User: What surface does this nanobody cover on its target, inosine-5-monophosphate dehydrogenase from Betaproteobacteria?

Target: MPMRKVGDVIRGQTVVTAARTLSVFEASKKMAQARVGAIMVVEGERLTGLFTERDALNRVLATGLDPTRTTLADVMTTTLQTIDAEQPLGHAMHLMFEGGFRHVPVVKGDRPIGMVSARDALGTEMIAFEQELEQRASITELL

Starting nanobody: QVQLQESGGGLVQPGGSLRLSCAASGTIISISFMGWYRQAPGKERELVASINEGGSKNYAESVEGRFTISRDNVKNTLYLQMNSLKPEDTAMYYCRDADRDSWGQGTQVTVSS

Backbone model:
């Protein structure tokens, strides 16, 4: 079974971003409305950081910072591992496993074009498996 | 195992300075969200300063302009430079790795004449 490419997983995604000056409170509302577990922080079109639900818990709430007075720049992750759309989904899964994180930004150059989550990666593999089973069933029907 | 060990506390006169150190093992402070906390007698532990992996710093209002958080990535050590110390800065000071919720044992700072 051929491995899906990252570009296939992110096709049609709305890219959810924020400026580094946005408050954690407003960023969290944006993440909730978009139903994403992470938001990409940009300067212009350049990816500069990542802020996740895990960061909100550990770096903001459990640290005792005020989400309305704390900016993404204060708490975002800036040492980023990214991937491009032409790479296999398995490489994104490997990065997440080795790094202990659940989200990998997908970039073209420095510009974010999507994000792969561990949940999205698993769902995509299940869909591919089901499609293969249906293809085999169709061939059997010709007999 | 994460281990954090603070040092550099002591007795100092008002207006004086101290530099606290936090030596870390089992974690890499250059890619962790690190912070200093303090606890005065009869008070709750409070955040004093924090630093993310990109070097963005945050300070409690009561210490801003007087304290500086920094790190040495080679020594894997977090610092707190405390200048213009006041009696209300008297507390036990703790180092924390927020990403792993790991704490040091603390170092006492006493500001008194």

Advisor: It covers a patch of helices and loops that includes the target's Arg59, Thr63, Leu65 and the stretch from Ala73 to Thr79, which ends in three threonines. Numbering is sequential along each chain, with no antibody scheme. Every structure and binding outcome here is a computed prediction, not a measurement.

User: True or false: the E53K variant would outperform the starting design.

Advisor: False, it is predicted to underperform by far. The binder's Glu53, in CDR2, rests against target Thr77 and Thr78, while lysine yields no reliable pose. A positive charge may be unwelcome near target Arg59. The start remains the working design.

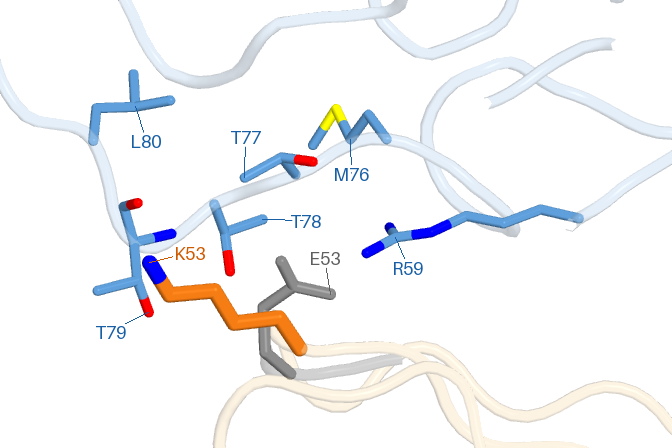
E53K laid onto the earlier pose, with the old side chain gray, the new one orange and target residues, including Arg59, Thr77 and Thr78, blue. Here and below, any dashes link polar atoms that lie close in one sampled model; only those that persist from model to model count as bonds in the text.

User: After I31L, does the binder attach better?

Advisor: No, it is expected to attach about as before. In CDR1, Ile31 grazes target Thr79. Leucine makes fuller contact to no evident benefit, so isoleucine stays.

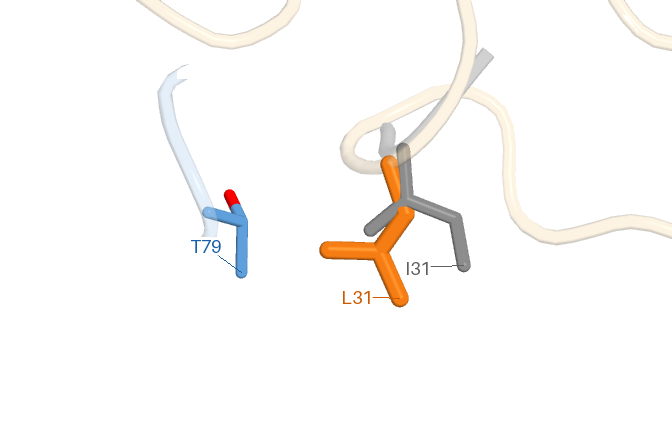
I31L beside target Thr79.

User: Does F33K cost us any binding?

Advisor: Yes, much predicted binding is lost. Phe33 in CDR1 lies against target Arg59 and Val75, and the lysine variant cannot be placed with confidence. Trading an aromatic ring for a positive charge probably removes nonpolar packing and repels the arginine.

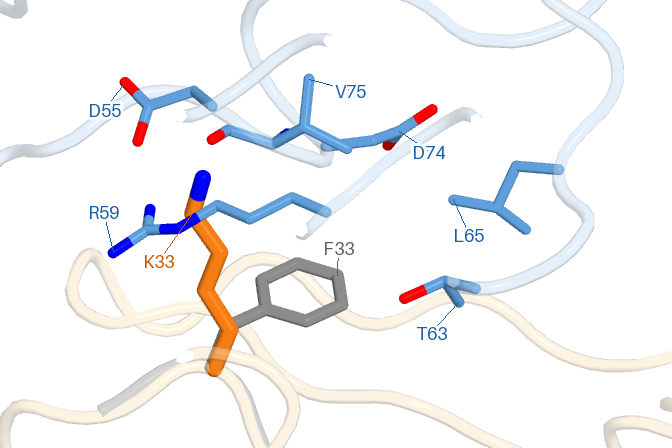
F33K laid onto the earlier pose, near target Arg59 and Val75.

User: Is binding lost with R96K?

Advisor: Yes, modelled binding declines. Arg96 in CDR3 hydrogen-bonds to target Thr63, whereas lysine leaves the pose uncertain. Both are positive, so arginine's reach or shape may matter.

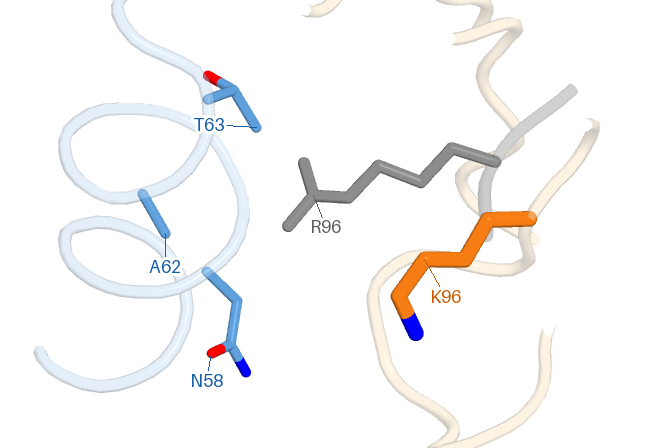
R96K with target Asn58, Ala62 and Thr63.

User: True or false: S56N would outperform the working design.

Advisor: True, it is predicted to bind better. Ser56 in CDR2 hydrogen-bonds to target Asp74, while asparagine leans on target Ala73 instead. That exchange does not obviously explain the gain. S56N joins the working design.

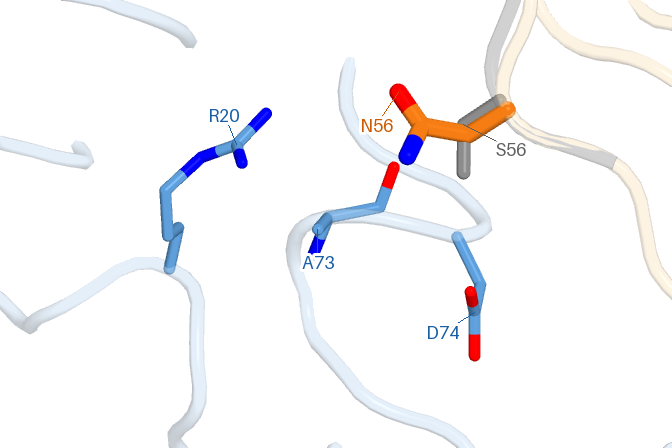
S56N with target Arg20, Ala73 and Asp74.

User: Does the binder attach better after E53D?

Advisor: Yes, it is expected to attach better. In the working design, Glu53 forms a salt bridge with target Arg59 and touches Thr77. Aspartate gives up the bridge, sits against target Thr77 and Thr78, and hydrogen-bonds to both backbone and side chain of Thr78 and Thr79. Being one carbon shorter seems to put its carboxylate where this loop offers several donors. E53D is carried forward.

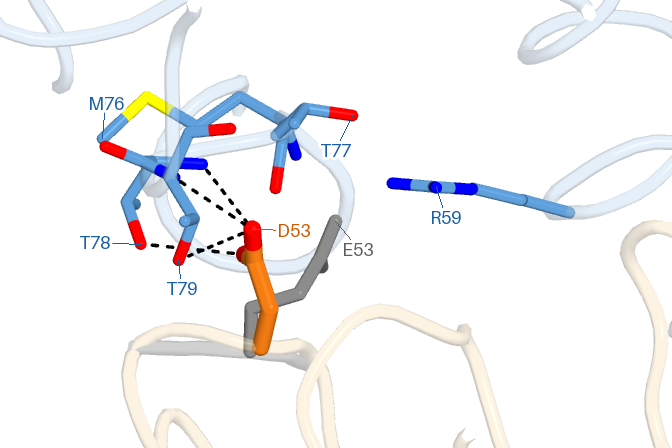
E53D with target Arg59 and Thr77 to Thr79.

User: Does D53H cost anything in binding?

Advisor: Yes, the computed loss is large. The binder's Asp53 is bonded into the target's threonine loop, but histidine gives no dependable pose. Its bulkier, mostly neutral ring probably cannot reproduce those bonds.

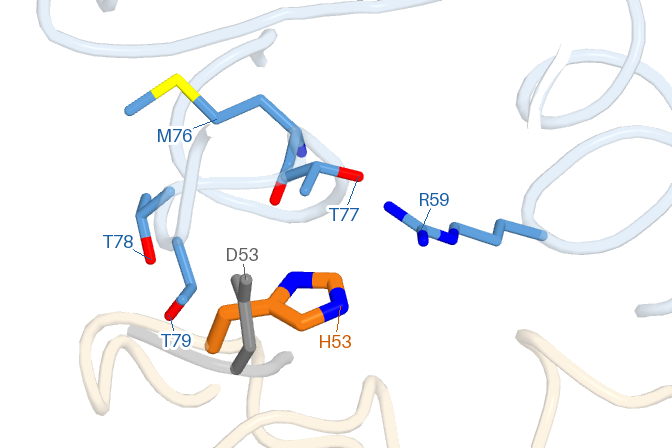
D53H with target Arg59 and Met76 to Thr79.

User: Is binding lost with G54S?

Advisor: Yes, predicted binding declines. The backbone of Gly54 in CDR2 hydrogen-bonds to target Thr78. Serine touches that threonine without the bond, suggesting that a side chain disturbs the backbone's close approach.

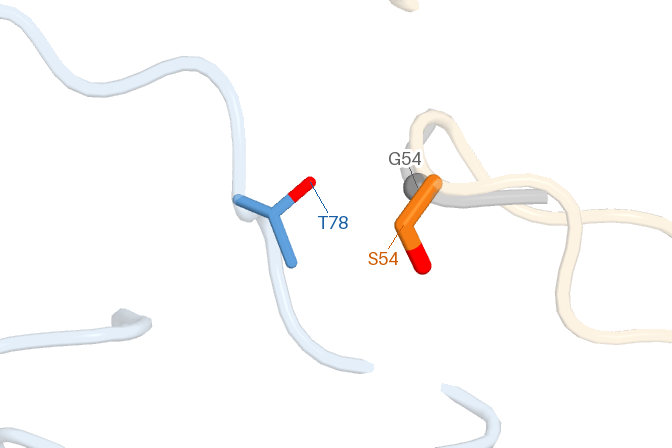
G54S beside target Thr78.

User: True or false: D99Q would bind better than the working design.

Advisor: False, it is predicted to bind far worse. Asp99 in CDR3 forms a salt bridge with target Arg59, though it also lies near the negative target Asp55. Glutamine only brushes Arg59, and the bond from binder Arg96 to target Thr63 disappears too. The salt bridge appears to be worth more than relief from the nearby like charge.

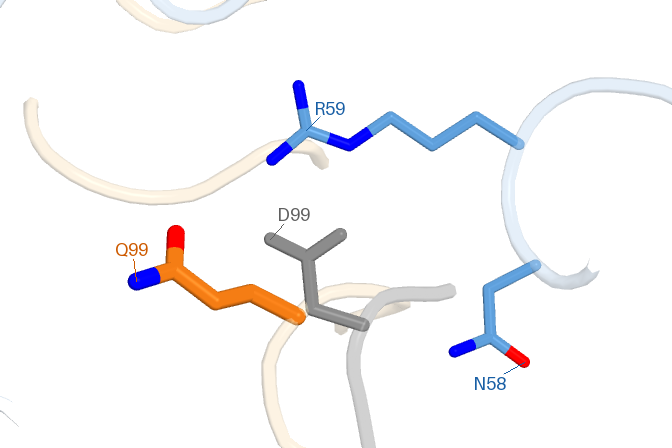
D99Q with target Asn58 and Arg59.

User: After N56Q, does the binder attach better?

Advisor: No, modelled attachment is about the same. The binder's Asn56 contacts target Ala73, and the longer glutamine reaches Asp74 as well. Either amide seems acceptable, and asparagine stays.

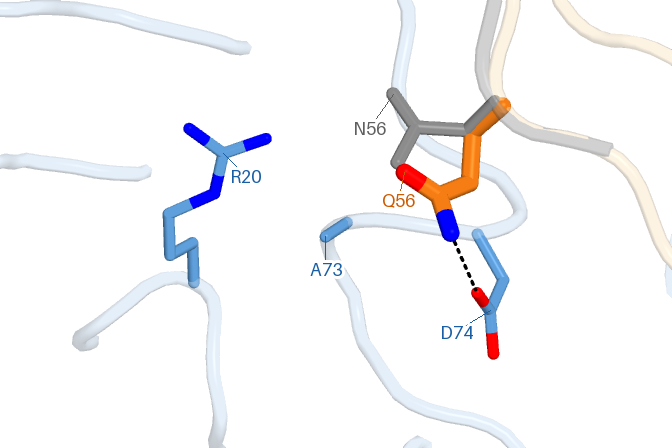
N56Q with target Arg20, Ala73 and Asp74.

User: Does N58H cost us any binding?

Advisor: No, predicted binding holds. The binder's Asn58, in CDR2, skims target Asp74, while histidine settles against target Leu65. Switching partners brings no clear advantage, so this step leaves the working design as it is.

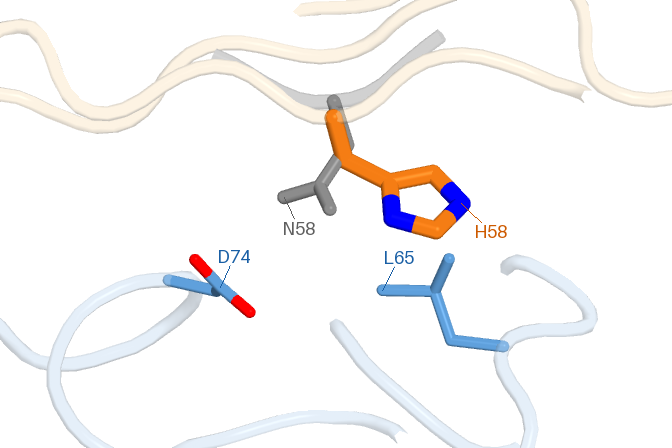
N58H with target Leu65 and Asp74.

User: Is binding lost with G54P?

Advisor: Yes, computed binding falls sharply. The binder's Gly54 bonds to target Thr78 through its backbone, and with proline no convincing pose emerges. Proline restricts the backbone and lacks an amide hydrogen. Together with the serine result, this suggests the position needs glycine's small size or flexibility.

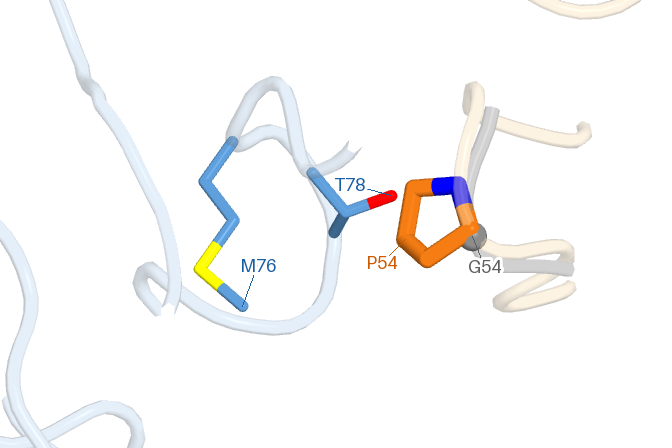
G54P laid onto the earlier pose, near target Met76 and Thr78.

User: True or false: I31Q would outperform the working design.

Advisor: False, the two are predicted to tie. The binder's Ile31 now rests on target Thr79, while glutamine makes no lasting target contact. With leucine also neutral, this contact seems to contribute little. Isoleucine stays.

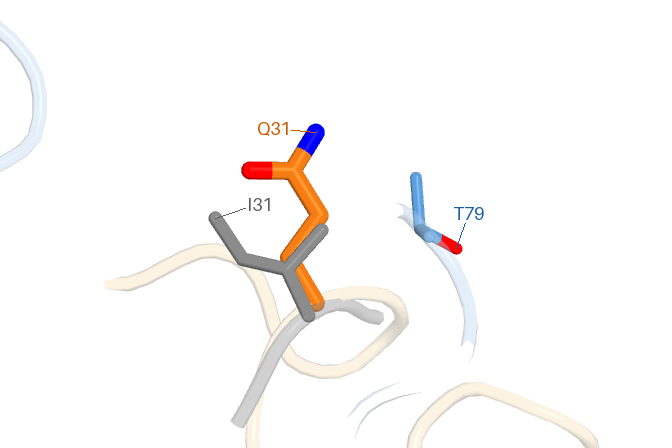
I31Q beside target Thr79.

User: Does the binder attach better after D53N?

Advisor: No, it is expected to attach far less well. The hydrogen bonds from binder Asp53 to target Thr78 and Thr79 give way to an uncertain pose. Asparagine is nearly the same size, but it is neutral and replaces an accepting oxygen with a donor group, so size alone is apparently not enough.

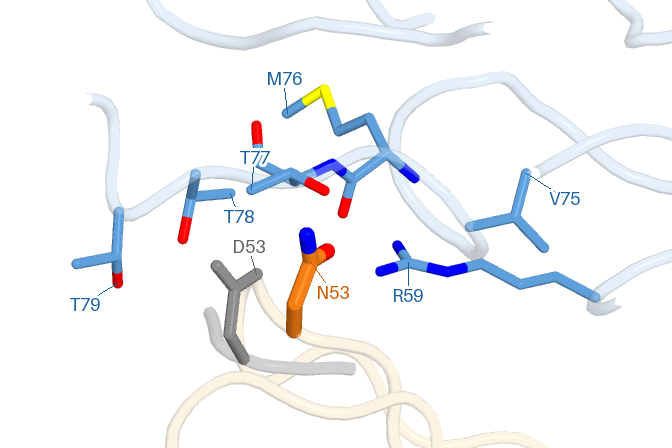
D53N laid onto the earlier pose, near target Arg59 and Val75 to Thr79.

User: Does F33W cost anything in binding?

Advisor: Yes, predicted binding drops steeply. The binder's Phe33 contacts target Arg59 and Val75, while tryptophan keeps Arg59 but trades Val75 for Thr63. Hydrogen bonds from binder Asp53 to target Thr79 and from binder Arg96 to target Thr63 also vanish. The larger ring may push neighbouring contacts out of alignment.

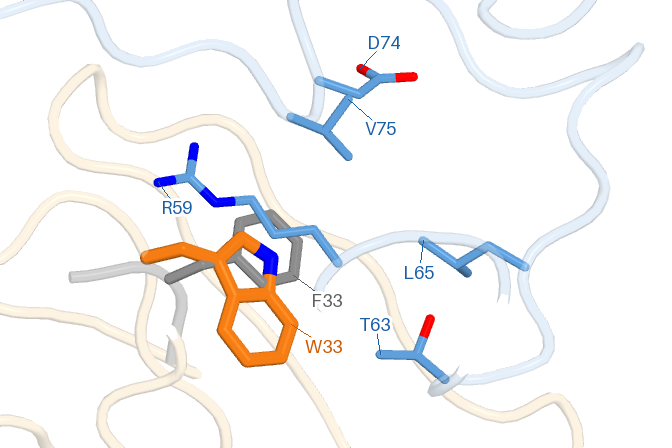
F33W with target Arg59, Thr63 and Val75.

User: Is binding lost with D53L?

Advisor: Yes, modelled binding declines greatly. Leucine's side chain cannot make the hydrogen bonds that binder Asp53 forms with target Thr78 and Thr79, and the variant has no trustworthy pose. A hydrocarbon probably leaves that polar loop unsatisfied.

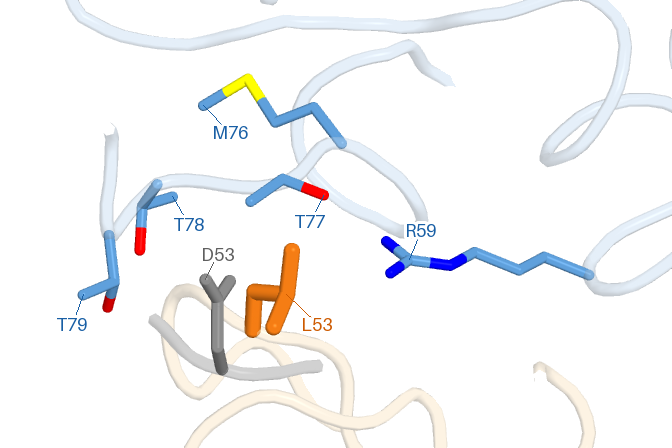
D53L laid onto the earlier pose, near target Arg59 and Thr77 to Thr79.

User: True or false: A98V would bind better than the working design.

Advisor: True, it is predicted to bind better. Ala98 in CDR3 lightly touches target Asn58 and Thr63, and valine brushes Arg59 too. Elsewhere, binder Asn56 gains a hydrogen bond to target Arg20, and binder Asn58 gains one to target Asp74. Target Thr63 loses its bond to binder Arg96 and its contact with framework Leu47. Since valine's own contacts are light, the gain may come from a small resettling of the interface. A98V is kept.

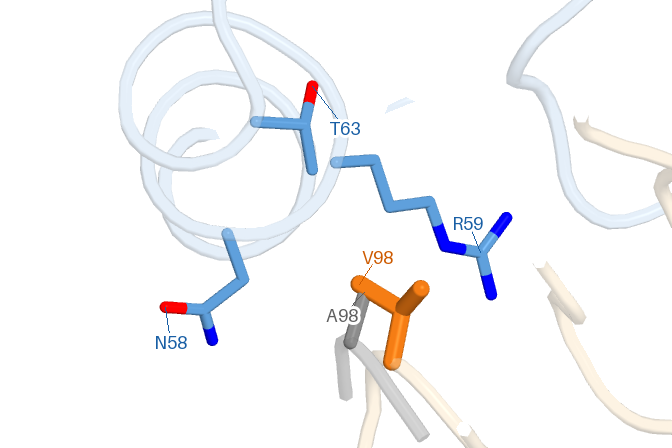
A98V with target Asn58, Arg59 and Thr63.

User: After D53E, does the binder attach better?

Advisor: No, it is expected to attach far less well. Glutamate restores the salt bridge to target Arg59 and still touches Thr77, but forfeits aspartate's hydrogen bonds to Thr78 and Thr79. Binder Asn56 also loses its bond to target Arg20. The charge is unchanged, so the extra length is the likely problem.

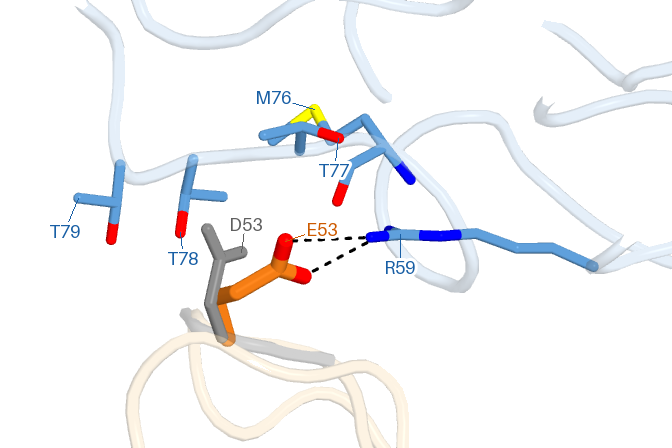
D53E with target Arg59 and Thr77 to Thr79.

User: Which design comes out best overall?

Advisor: The one carrying S56N, E53D and A98V. It is predicted to bind far better than the start, and its interface is modelled with confidence.

Final nanobody: QVQLQESGGGLVQPGGSLRLSCAASGTIISISFMGWYRQAPGKERELVASINDGGNKNYAESVEGRFTISRDNVKNTLYLQMNSLKPEDTAMYYCRDVDRDSWGQGTQVTVSS

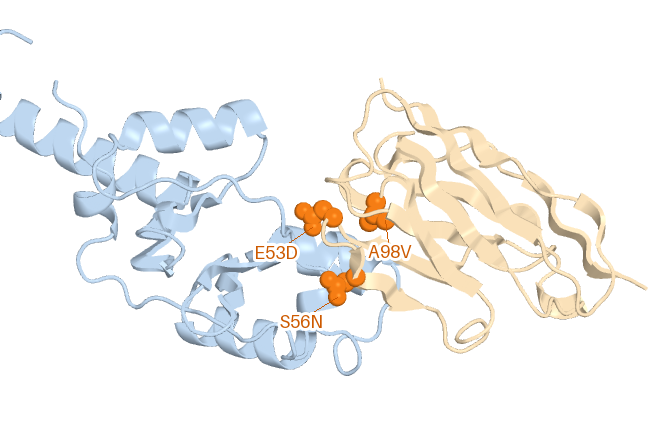
The whole final complex, with the target pale blue, the binder pale orange and the side chains that differ from the start as orange spheres.

User: What does this target want from a binder?

Advisor: The predictions favor a short acid at binder position 53, hydrogen-bonding to target Thr78 and Thr79, followed by glycine at 54. They also favor phenylalanine at binder position 33, against target Arg59 and Val75, and aspartate at 99, paired with that same arginine.

Around this core, they prefer an amide over serine at binder position 56 and valine over alanine at 98. Arginine beats lysine at 96, although its bond to target Thr63 is absent from the best design. Binder positions 31 and 58 tolerate the changes tried.

The changes to avoid, by these predictions, are lengthening, neutralizing or reversing the acid at binder position 53, putting serine or proline at 54, using lysine or tryptophan at 33, and trading the charge at 99 for a neutral amide.